The surface this antibody Fv covers on its target, a bacterial PepSY domain-containing protein, takes in a helical stretch, the neighbouring strands and loops, and the C-terminal end of the chain. The structures and the changes in binding described here are all computed, and none has been measured.

The target sequence is: MTTNNLAVSRRRPGITCDEALRTARQDAEAVYGDLLPAYRITLVYRQDGWHVDYDLVQPLTAGGGPHYVIDGTTGQIVFKRYEQ

The starting Fv is: VH: DVQLQESGPSLVKPSQTLSLTCSVTGDSITSRNWSWIRKFPGNRLEYMGFVARNGYAFYNPSLKSRISITRDTSKNQYYLDLNSVTTEDTATYYCANNKGGYWGQGTLVTVSA VL: DIVLTQSPATLSVTPGNSVSLSCRASQSILEFLHWYQQKSHESPRLLIKYANKLESGIPSRFSGSGSGTDFTLSINSVETEDFGMYFCQQRLIAIKTFGGGTKLEIK

The predicted pose of the binder on its target:
């Protein structure tokens, strides 16, 4: 086994949950900032990518948070929605 | 040190658009979220909305389609446009960073025929 | 909508005495409440962040307490420069709301 062949044939792994969370956090912080500690984060991998959902820890409270779908291969946000 | 200054007309006629400018010095407007707040006669404060660091704007539902908050990053300014004003829009208008530590001095806008 | 109710509407106090101002929320806002002071002809001034965190540059005679729906601003040994309006503001959701204010005046 040569390390050069493994490096050339090594496919980029899919985006990890930690990478998806960091990408979502960067965007969420730009909009929600100091509000983020009030949110619970749900992260679920589906066929269309990582779903990252911020929901207020206080259920039944008016207003919501940001929601994302992050492509599992490219790591790009392919869908986002800000609840107000 | 961050400083904010409101500018615009002090008198607007009913049905017109109220347009205000907030000039920001001491920081880039892309580094913070920026708000408009107004104080009515009788000391009632109303949070009107904000523009976020990424350019999205969020508006108080009570103002719905009448309000627009925009910015010009090259001038380091952000703006309030409030359409179809009535005498009930008479208030002192403040710009502020959204966290609330920095406020302009306020500008009184009177809506009168 | 999250409604904040401040009481009393007016509070008269002799300088040197201590006071407490109440803010009650129509639903839990956890600790996401700020307190502001506004004197005549001035802009609002942030006093307390997140129910109980004193803003830099604010005298230590100001303090905040509470969580959920019931919040208190306390001023220990009121000074003459403390007279004016006091507002609470919820910050749980993106569109903030203010309480109706308490006027602190000399007795």
């Amino acid at each position: 086994m040569t390390t050069n062949n493994l490096a050339v044939s090594r496919r980029r792994p899919g985006i990890t949950c930690d990478e998806a969370l960091r990408t979502a956090r960067q965007d969420a912080e730009a909009v929600y900032g100091d509000l983020l500690p009030a949110y619970r984060i749900t992260l679920v991998y589906r066929q269309d990518g990582w779903h990252v959902d911020y929901d207020l820890v206080q259920p039944l409270t008016a207003g919501g948070g940001p929601h994302y779908v992050i492509d599992g291969t490219t790591g790009q946000i392919v869908f986002k929605r800000y609840e107000q | 040190d961050v400083q904010l200054q409101e500018s615009g007309p002090s008198l607007v006629k009913p049905s017109q658009t109220l347009s205000l400018t907030c000039s920001v010095t001491g920081d880039s407007i892309t580094s913070r979220n920026w708000s408009w707040i107004r104080k009515f006669p009788g000391n009632r404060l109303e949070y009107m909305g904000f523009v976020a660091r990424n350019g999205y704007a969020f508006y108080n539902p009570s103002l719905k389609s009448r309000i627009s908050i925009t910015r010009d990053t090259s001038k380091n300014q952000y703006y309030l446009d409030l359409n179809s004003v009535t005498t009930e829009d008479t208030a002192t208008y403040y710009c502020a960073n959204n966290k609330g530590g920095y406020w302009g001095q306020g500008t009184l806008v009177t809506v009168s025929a | 909508d999250i409604v904040l109710t401040q009481s009393p509407a007016t509070l008269s106090v002799t300088p040197g005495n201590s006071v407490s101002l109440s803010c009650r929320a129509s639903q839990s806002i956890l600790e996401f409440l700020h307190w502001y002071q506004q004197k005549s002809h001035e802009s609002p001034r942030l006093l307390i962040k997140y129910a109980n965190k004193l803003e830099s540059g604010i005298p230590s005679r100001f303090s905040g307490s509470g969580s959920g729906t019931d919040f208190t601003l306390s001023i220990n040994s009121v000074e003459t420069e403390d007279f004016g309006m006091y507002f609470c503001q919820q910050r749980l959701i993106a569109i903030k709301t203010f309480g109706g204010g308490t006027k602190l005046e000399i007795k």

Binder residues carry the prefix H: or L: for the heavy or light chain, and residues without a prefix belong to the target. Numbering is sequential along each chain and follows no antibody scheme. Each variant is made from the running best, which at the outset is the starting Fv.

The first variant combines Y to S at position H:59 with S to A at position L:28. H:Y59, in CDR-H2, hydrogen-bonds to Q84 through its backbone, and L:S28, in CDR-L1, rests against Q58. The variant shows essentially unchanged predicted binding, so neither change is kept. H:S59 makes the same backbone bond, which presumably has no need of the ring, while L:A28 only grazes Q58.

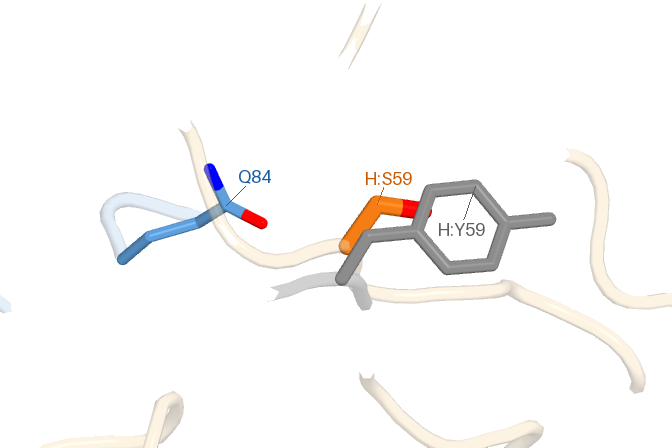
Y to S at position H:59 is shown beside Q84, with the old side chain in gray, the new one in orange and the target in blue. The close-ups each come from a single predicted structure, whose polar contacts are dashed; the discussion ignores those that don't recur across predictions.

The next change is Y to R at position H:56, where the CDR-H2 tyrosine lies against Y82 on a target strand. With arginine in place, the binder is predicted to underperform the running best by a wide margin. The variant cannot be placed on the target with confidence, so there are no new contacts to read. A plausible reason is that arginine gives up the ring packing and brings a positive charge close to K80.

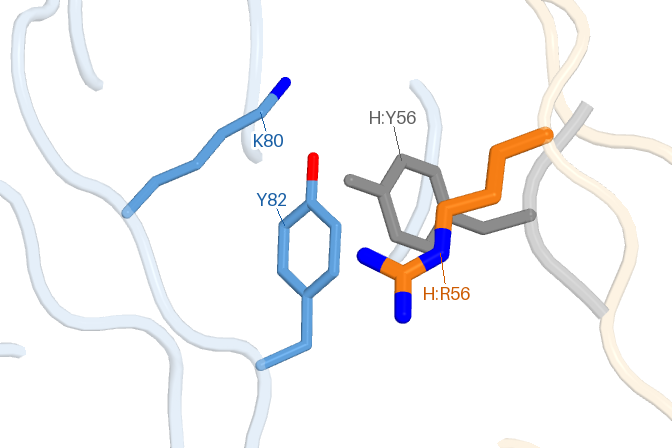
Y to R at position H:56 is shown with K80 and Y82.

In the same loop comes A to V at position H:52, whose methyl group sits against V31 on the target helix. Taken on its own, the change appears to disfavor predicted binding strongly, and it is dropped. No reliable model of the bound complex emerges. The likely explanation is steric: where alanine already meets the helix, a β-branched side chain may have no room.

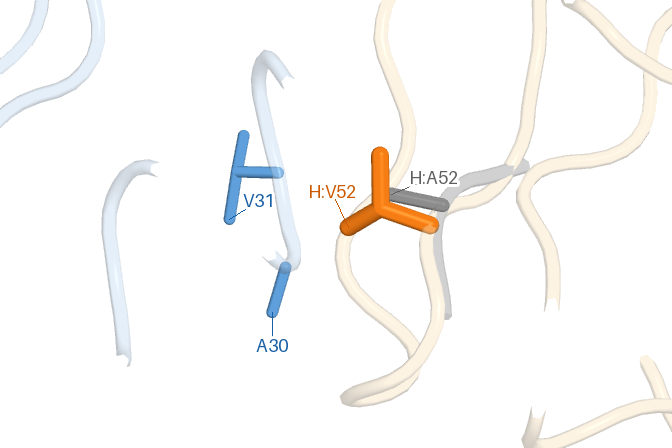
A to V at position H:52 is shown with A30 and V31.

Over in CDR-L3, L to S at position L:92 replaces a leucine that leans on the strand residue L56. Benchmarked against the running best, the variant ranks lower for predicted binding. The serine makes only glancing contact with L35 and L56. It is probably too short and too polar to cover these hydrophobic side chains.

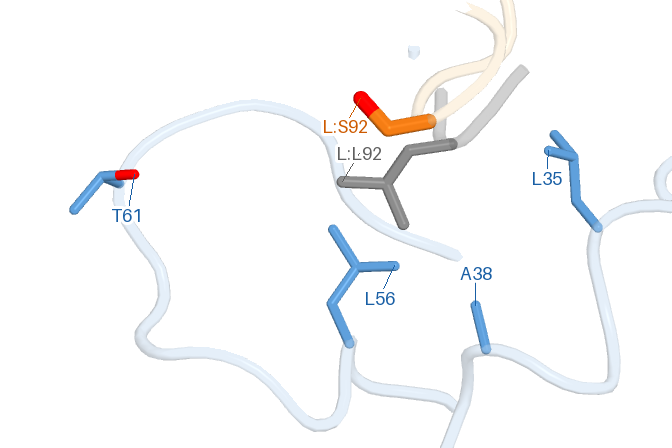
L to S at position L:92 is shown with L35, A38, L56 and T61.

Further along that loop is A to L at position L:94, where the alanine scarcely reaches L35. Modified in this way, the binder rises in predicted affinity, and the variant becomes the running best. The leucine settles against V31 and Y32, likely burying nonpolar surface that alanine leaves uncovered.

The interface also adjusts elsewhere. H:N33 gains a hydrogen bond to the A30 backbone, and H:N54 now bonds to D27 and touches A30. The backbone bond from H:Y59 to Q84 and the salt bridge from L:R91 to D34 are lost, so the gain may reflect more than local packing.

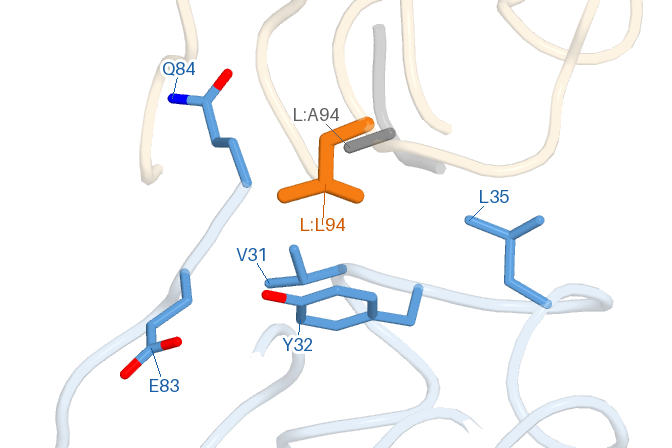
A to L at position L:94 is shown with V31, Y32, L35, E83 and Q84.

The following variant pairs L to E at position L:94 with I to T at position L:95. The leucine covers V31 and Y32, while the isoleucine only brushes Q84. The variant shows greatly reduced binding in the prediction and is set aside. L:E94 lies against Q84 instead of V31 and Y32, L:T95 has no lasting contact, and H:N33 loses its hydrogen bond to the V31 backbone. A carboxylate is a poor partner for a hydrophobic patch and is the natural suspect, although the effects of the two changes cannot be separated.

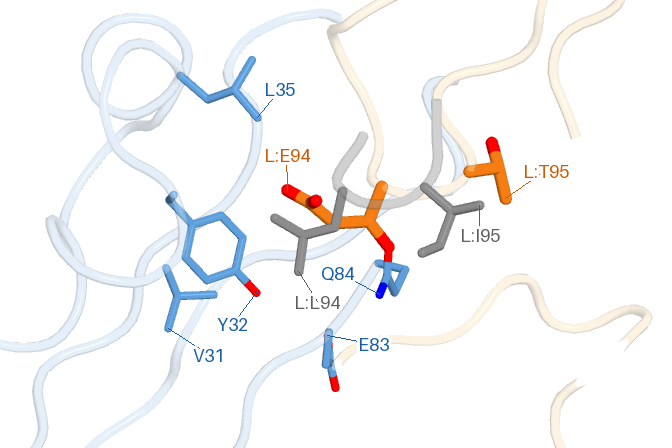
L to E at position L:94 and I to T at position L:95 are shown with V31, Y32, L35, E83 and Q84.

Back in CDR-H2, the change is Y to D at position H:56, where the tyrosine now lies against both K80 and Y82. With aspartate in place, the binder roughly matches the running best in predicted binding, and the tyrosine stays. H:D56 forms a salt bridge with K80 and a hydrogen bond to Y82, but sits near the like charge of D27. The light chain picks up contacts with L60 and T61, while H:N33 loses its bond to the V31 backbone. These gains and costs seem to cancel.

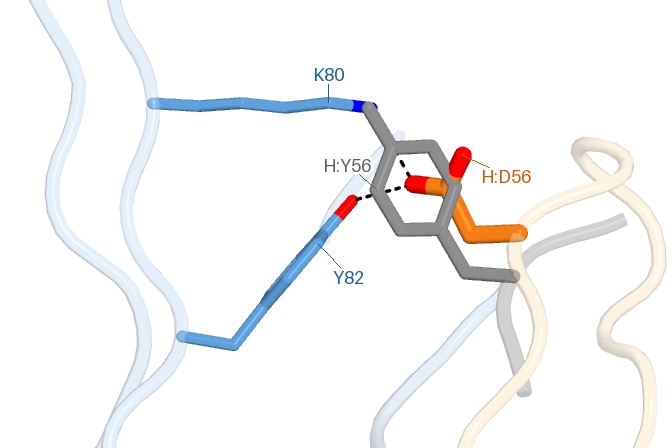
Y to D at position H:56 is shown with K80 and Y82.

Next, F to I at position H:58 comes together with I to Q at position L:93. The phenylalanine spans V31 and Y82, and L:I93 makes only marginal contact with L35. Compared with the running best, this variant ranks higher for predicted binding, and both changes are carried forward.

H:I58 keeps the contact with Y82 but lets go of V31, and L:Q93 lies against A62 and Q84. The light chain closes in on the nearby target loop, with the framework residue L:I2 and L:L92 meeting A62 and L:L30 meeting L60. H:N33 gives up its bond to the V31 backbone. Broader coverage of the loop may explain the gain, but neither change can be credited alone.

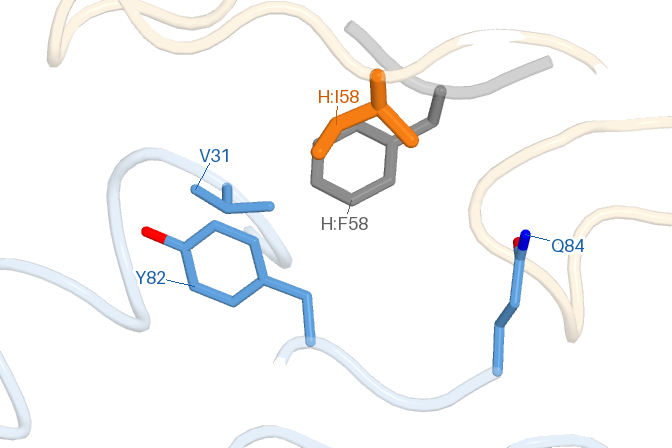
F to I at position H:58 is shown with V31, Y82 and Q84.

On this background, Y to D at position H:56 is tried again, with the tyrosine still resting on K80 and Y82. Taken on its own, the change appears to favor predicted binding, and it joins the running best. The aspartate again pairs with K80 and hydrogen-bonds to Y82, with D27 still close by. This time it also packs against Y82, and L:S28 gains contact with L60. The changes at H:58 and L:93 may seat the binder in a way that suits the short acidic side chain, which would explain why the same substitution is neutral in one background and helpful in another.

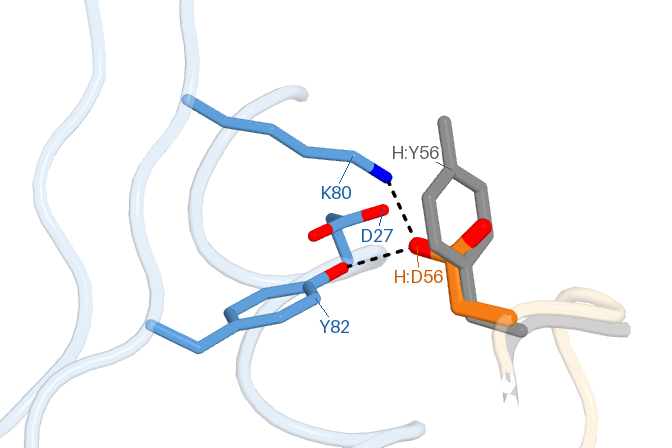
Y to D at position H:56 is shown with D27, K80 and Y82.

Another variant joins L to Q at position L:30 with L to K at position L:94. L:L30 lies across Q58 and L60, while L:L94 touches V31, Y32 and Q84 and bonds to Q84 through its backbone. With the binder so modified, its computed affinity falls sharply, and both leucines stay.

L:Q30 holds on to Q58 but not L60. L:K94 stays against Y32 and hydrogen-bonds to it and to the E83 backbone, but leaves V31 and Q84. Other light-chain contacts with L60 and A62 give way to ones with Q58 and T61. The new polar bonds probably fail to repay the lost hydrophobic burial, though either change could be responsible.

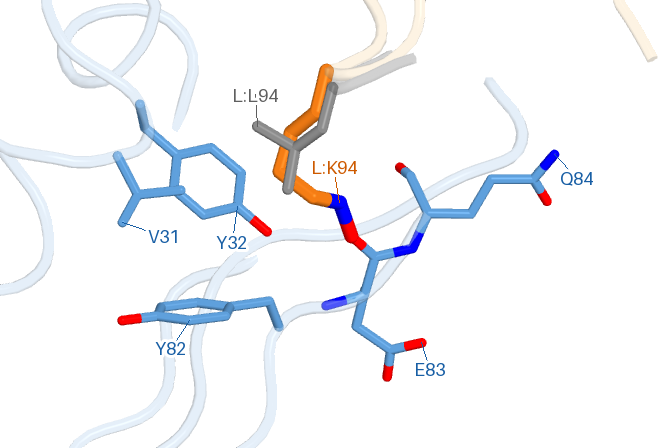
L to K at position L:94 is shown with V31, Y32, Y82, E83 and Q84.

Then D to N at position H:56 is combined with Q to R at position L:93. The aspartate engages K80 and Y82 near D27, and the glutamine rests on A62 and Q84. The variant shows reduced binding in the model and is not kept. H:N56 hydrogen-bonds to K80 and Y82 and still lies against Y82, but has no charge for a salt bridge. L:R93 bonds to the A62 backbone and touches E83, while neighbouring light-chain residues lose their packing against A62 and L60. The missing ion pair, the looser hold on the loop, or both could account for the drop.

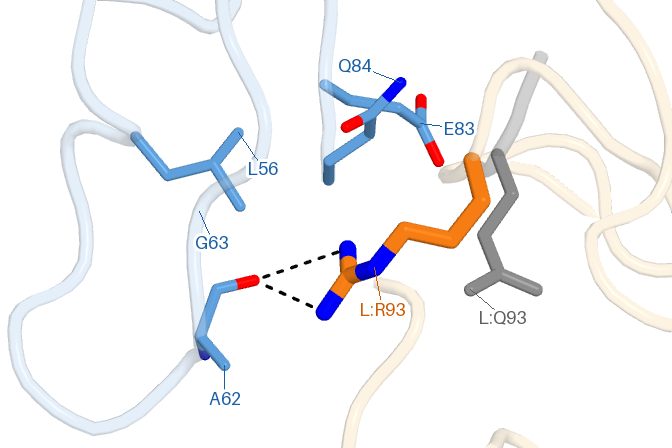
Q to R at position L:93 is shown with L56, A62, G63, E83 and Q84.

The change L to N at position L:92 replaces a leucine that by now covers L56, A62 and G63. With asparagine in place, the binder is expected to fall far short of the running best. L:N92 merely skims L35 and T61, L:L30 comes away from Q58 and L60, and L:S28 also leaves L60. Asparagine is not much smaller than leucine, so together with the serine result this suggests that the site needs hydrophobic character. The leucine may also help hold the target loop against CDR-L1.

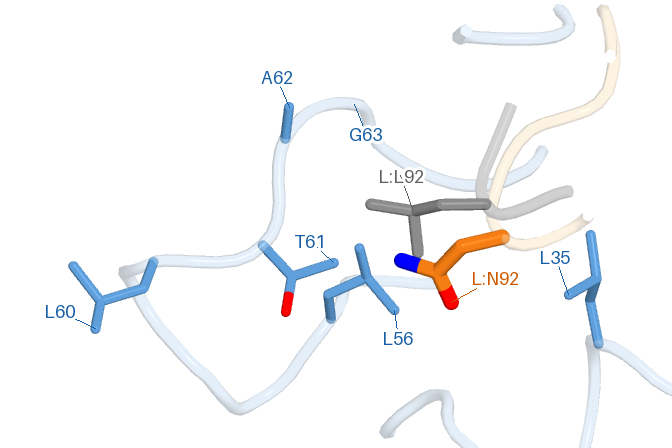
L to N at position L:92 is shown with L35, L56, L60, T61, A62 and G63.

In CDR-H1, N to S at position H:33 alters a residue that hydrogen-bonds to the A30 backbone. By itself, the change appears neutral for predicted binding, and the asparagine is retained. Serine makes the same bond, so either small polar side chain seems able to serve.

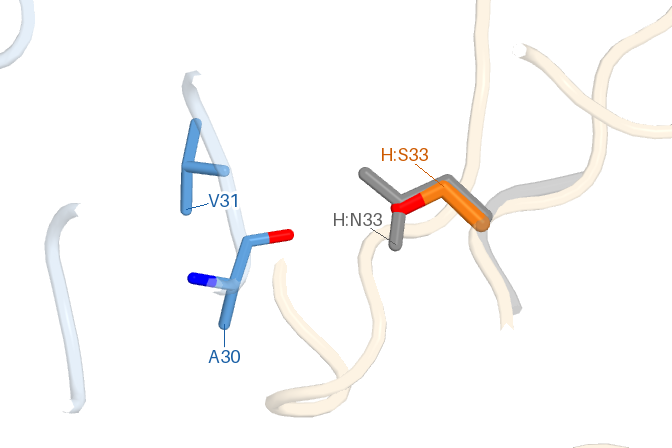
N to S at position H:33 is shown with A30 and V31.

In CDR-L3, Q to T at position L:93 shortens the side chain that lies against A62 and Q84. Set against the running best, the variant ranks about equally for predicted binding, and the glutamine remains. Threonine keeps Q84 but no longer reaches A62, which suggests that this residue's own contact with A62 is dispensable.

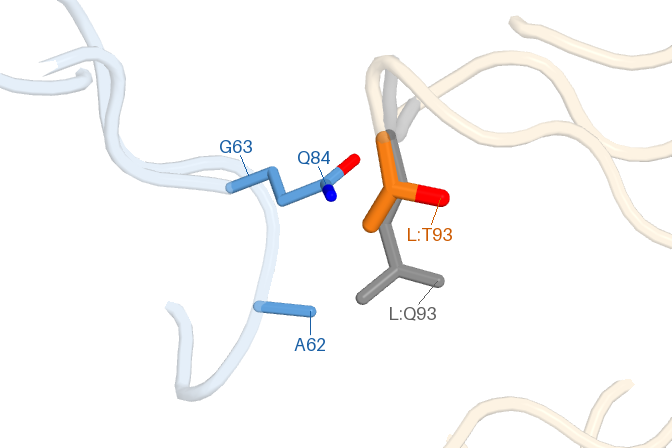
Q to T at position L:93 is shown with A62, G63 and Q84.

In CDR-L1, L to I at position L:30 moves the branch point of the side chain covering Q58 and L60. Through this change the binder's predicted affinity holds steady, and the running best stands. Isoleucine touches the same residues, so this spot appears to tolerate either aliphatic shape.

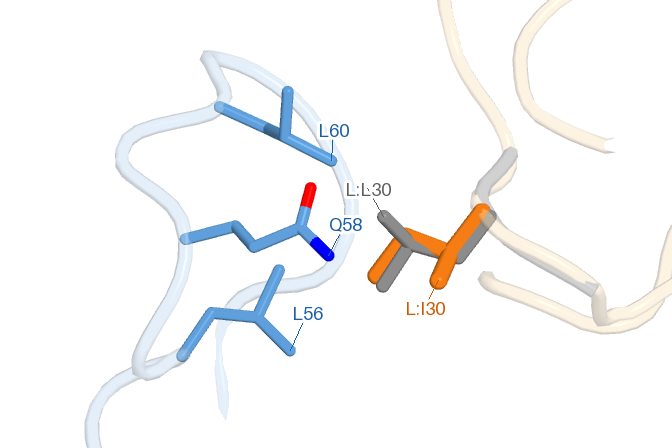
L to I at position L:30 is shown with L56, Q58 and L60.

The best design overall carries Y to D at position H:56, F to I at position H:58, I to Q at position L:93 and A to L at position L:94. It is predicted to bind far better than the starting Fv, and its interface is modelled with confidence.

Its sequence is: VH: DVQLQESGPSLVKPSQTLSLTCSVTGDSITSRNWSWIRKFPGNRLEYMGFVARNGDAIYNPSLKSRISITRDTSKNQYYLDLNSVTTEDTATYYCANNKGGYWGQGTLVTVSA VL: DIVLTQSPATLSVTPGNSVSLSCRASQSILEFLHWYQQKSHESPRLLIKYANKLESGIPSRFSGSGSGTDFTLSINSVETEDFGMYFCQQRLQLIKTFGGGTKLEIK

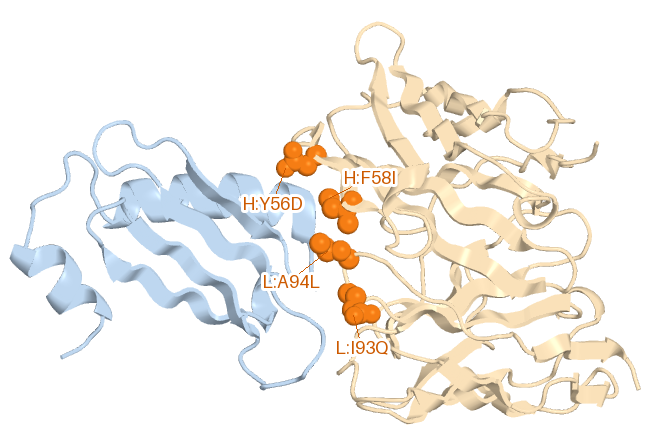
The whole final complex is shown with the target in pale blue, the binder in pale orange and the side chains that differ from the start as orange spheres.

What the predictions favor against this target is, above all, hydrophobic cover from CDR-L3: leucine at L:92 over L56, A62 and G63, and leucine at L:94 over V31 and Y32. Polar replacements at L:92 are disfavored. So are variants with either charge at L:94, although each of those carries a second change. Alongside these positions, leucine or isoleucine at L:30 covers Q58 and L60, and glutamine or threonine at L:93 lies against Q84. Isoleucine at H:58 belongs to the favored combination, but its own contribution is unknown.

On the heavy-chain side, the predictions favor alanine over the bulkier valine at H:52, against V31, and a small polar residue at H:33 to bond with the A30 backbone. At H:56, facing K80 and Y82, they favor aspartate once H:I58 and L:Q93 are present, and arginine is the residue to avoid. The hydrogen bonds from H:N54 to D27 and Y82 and from L:Y50 to D34 are also part of the modelled interface, though no variant tests them.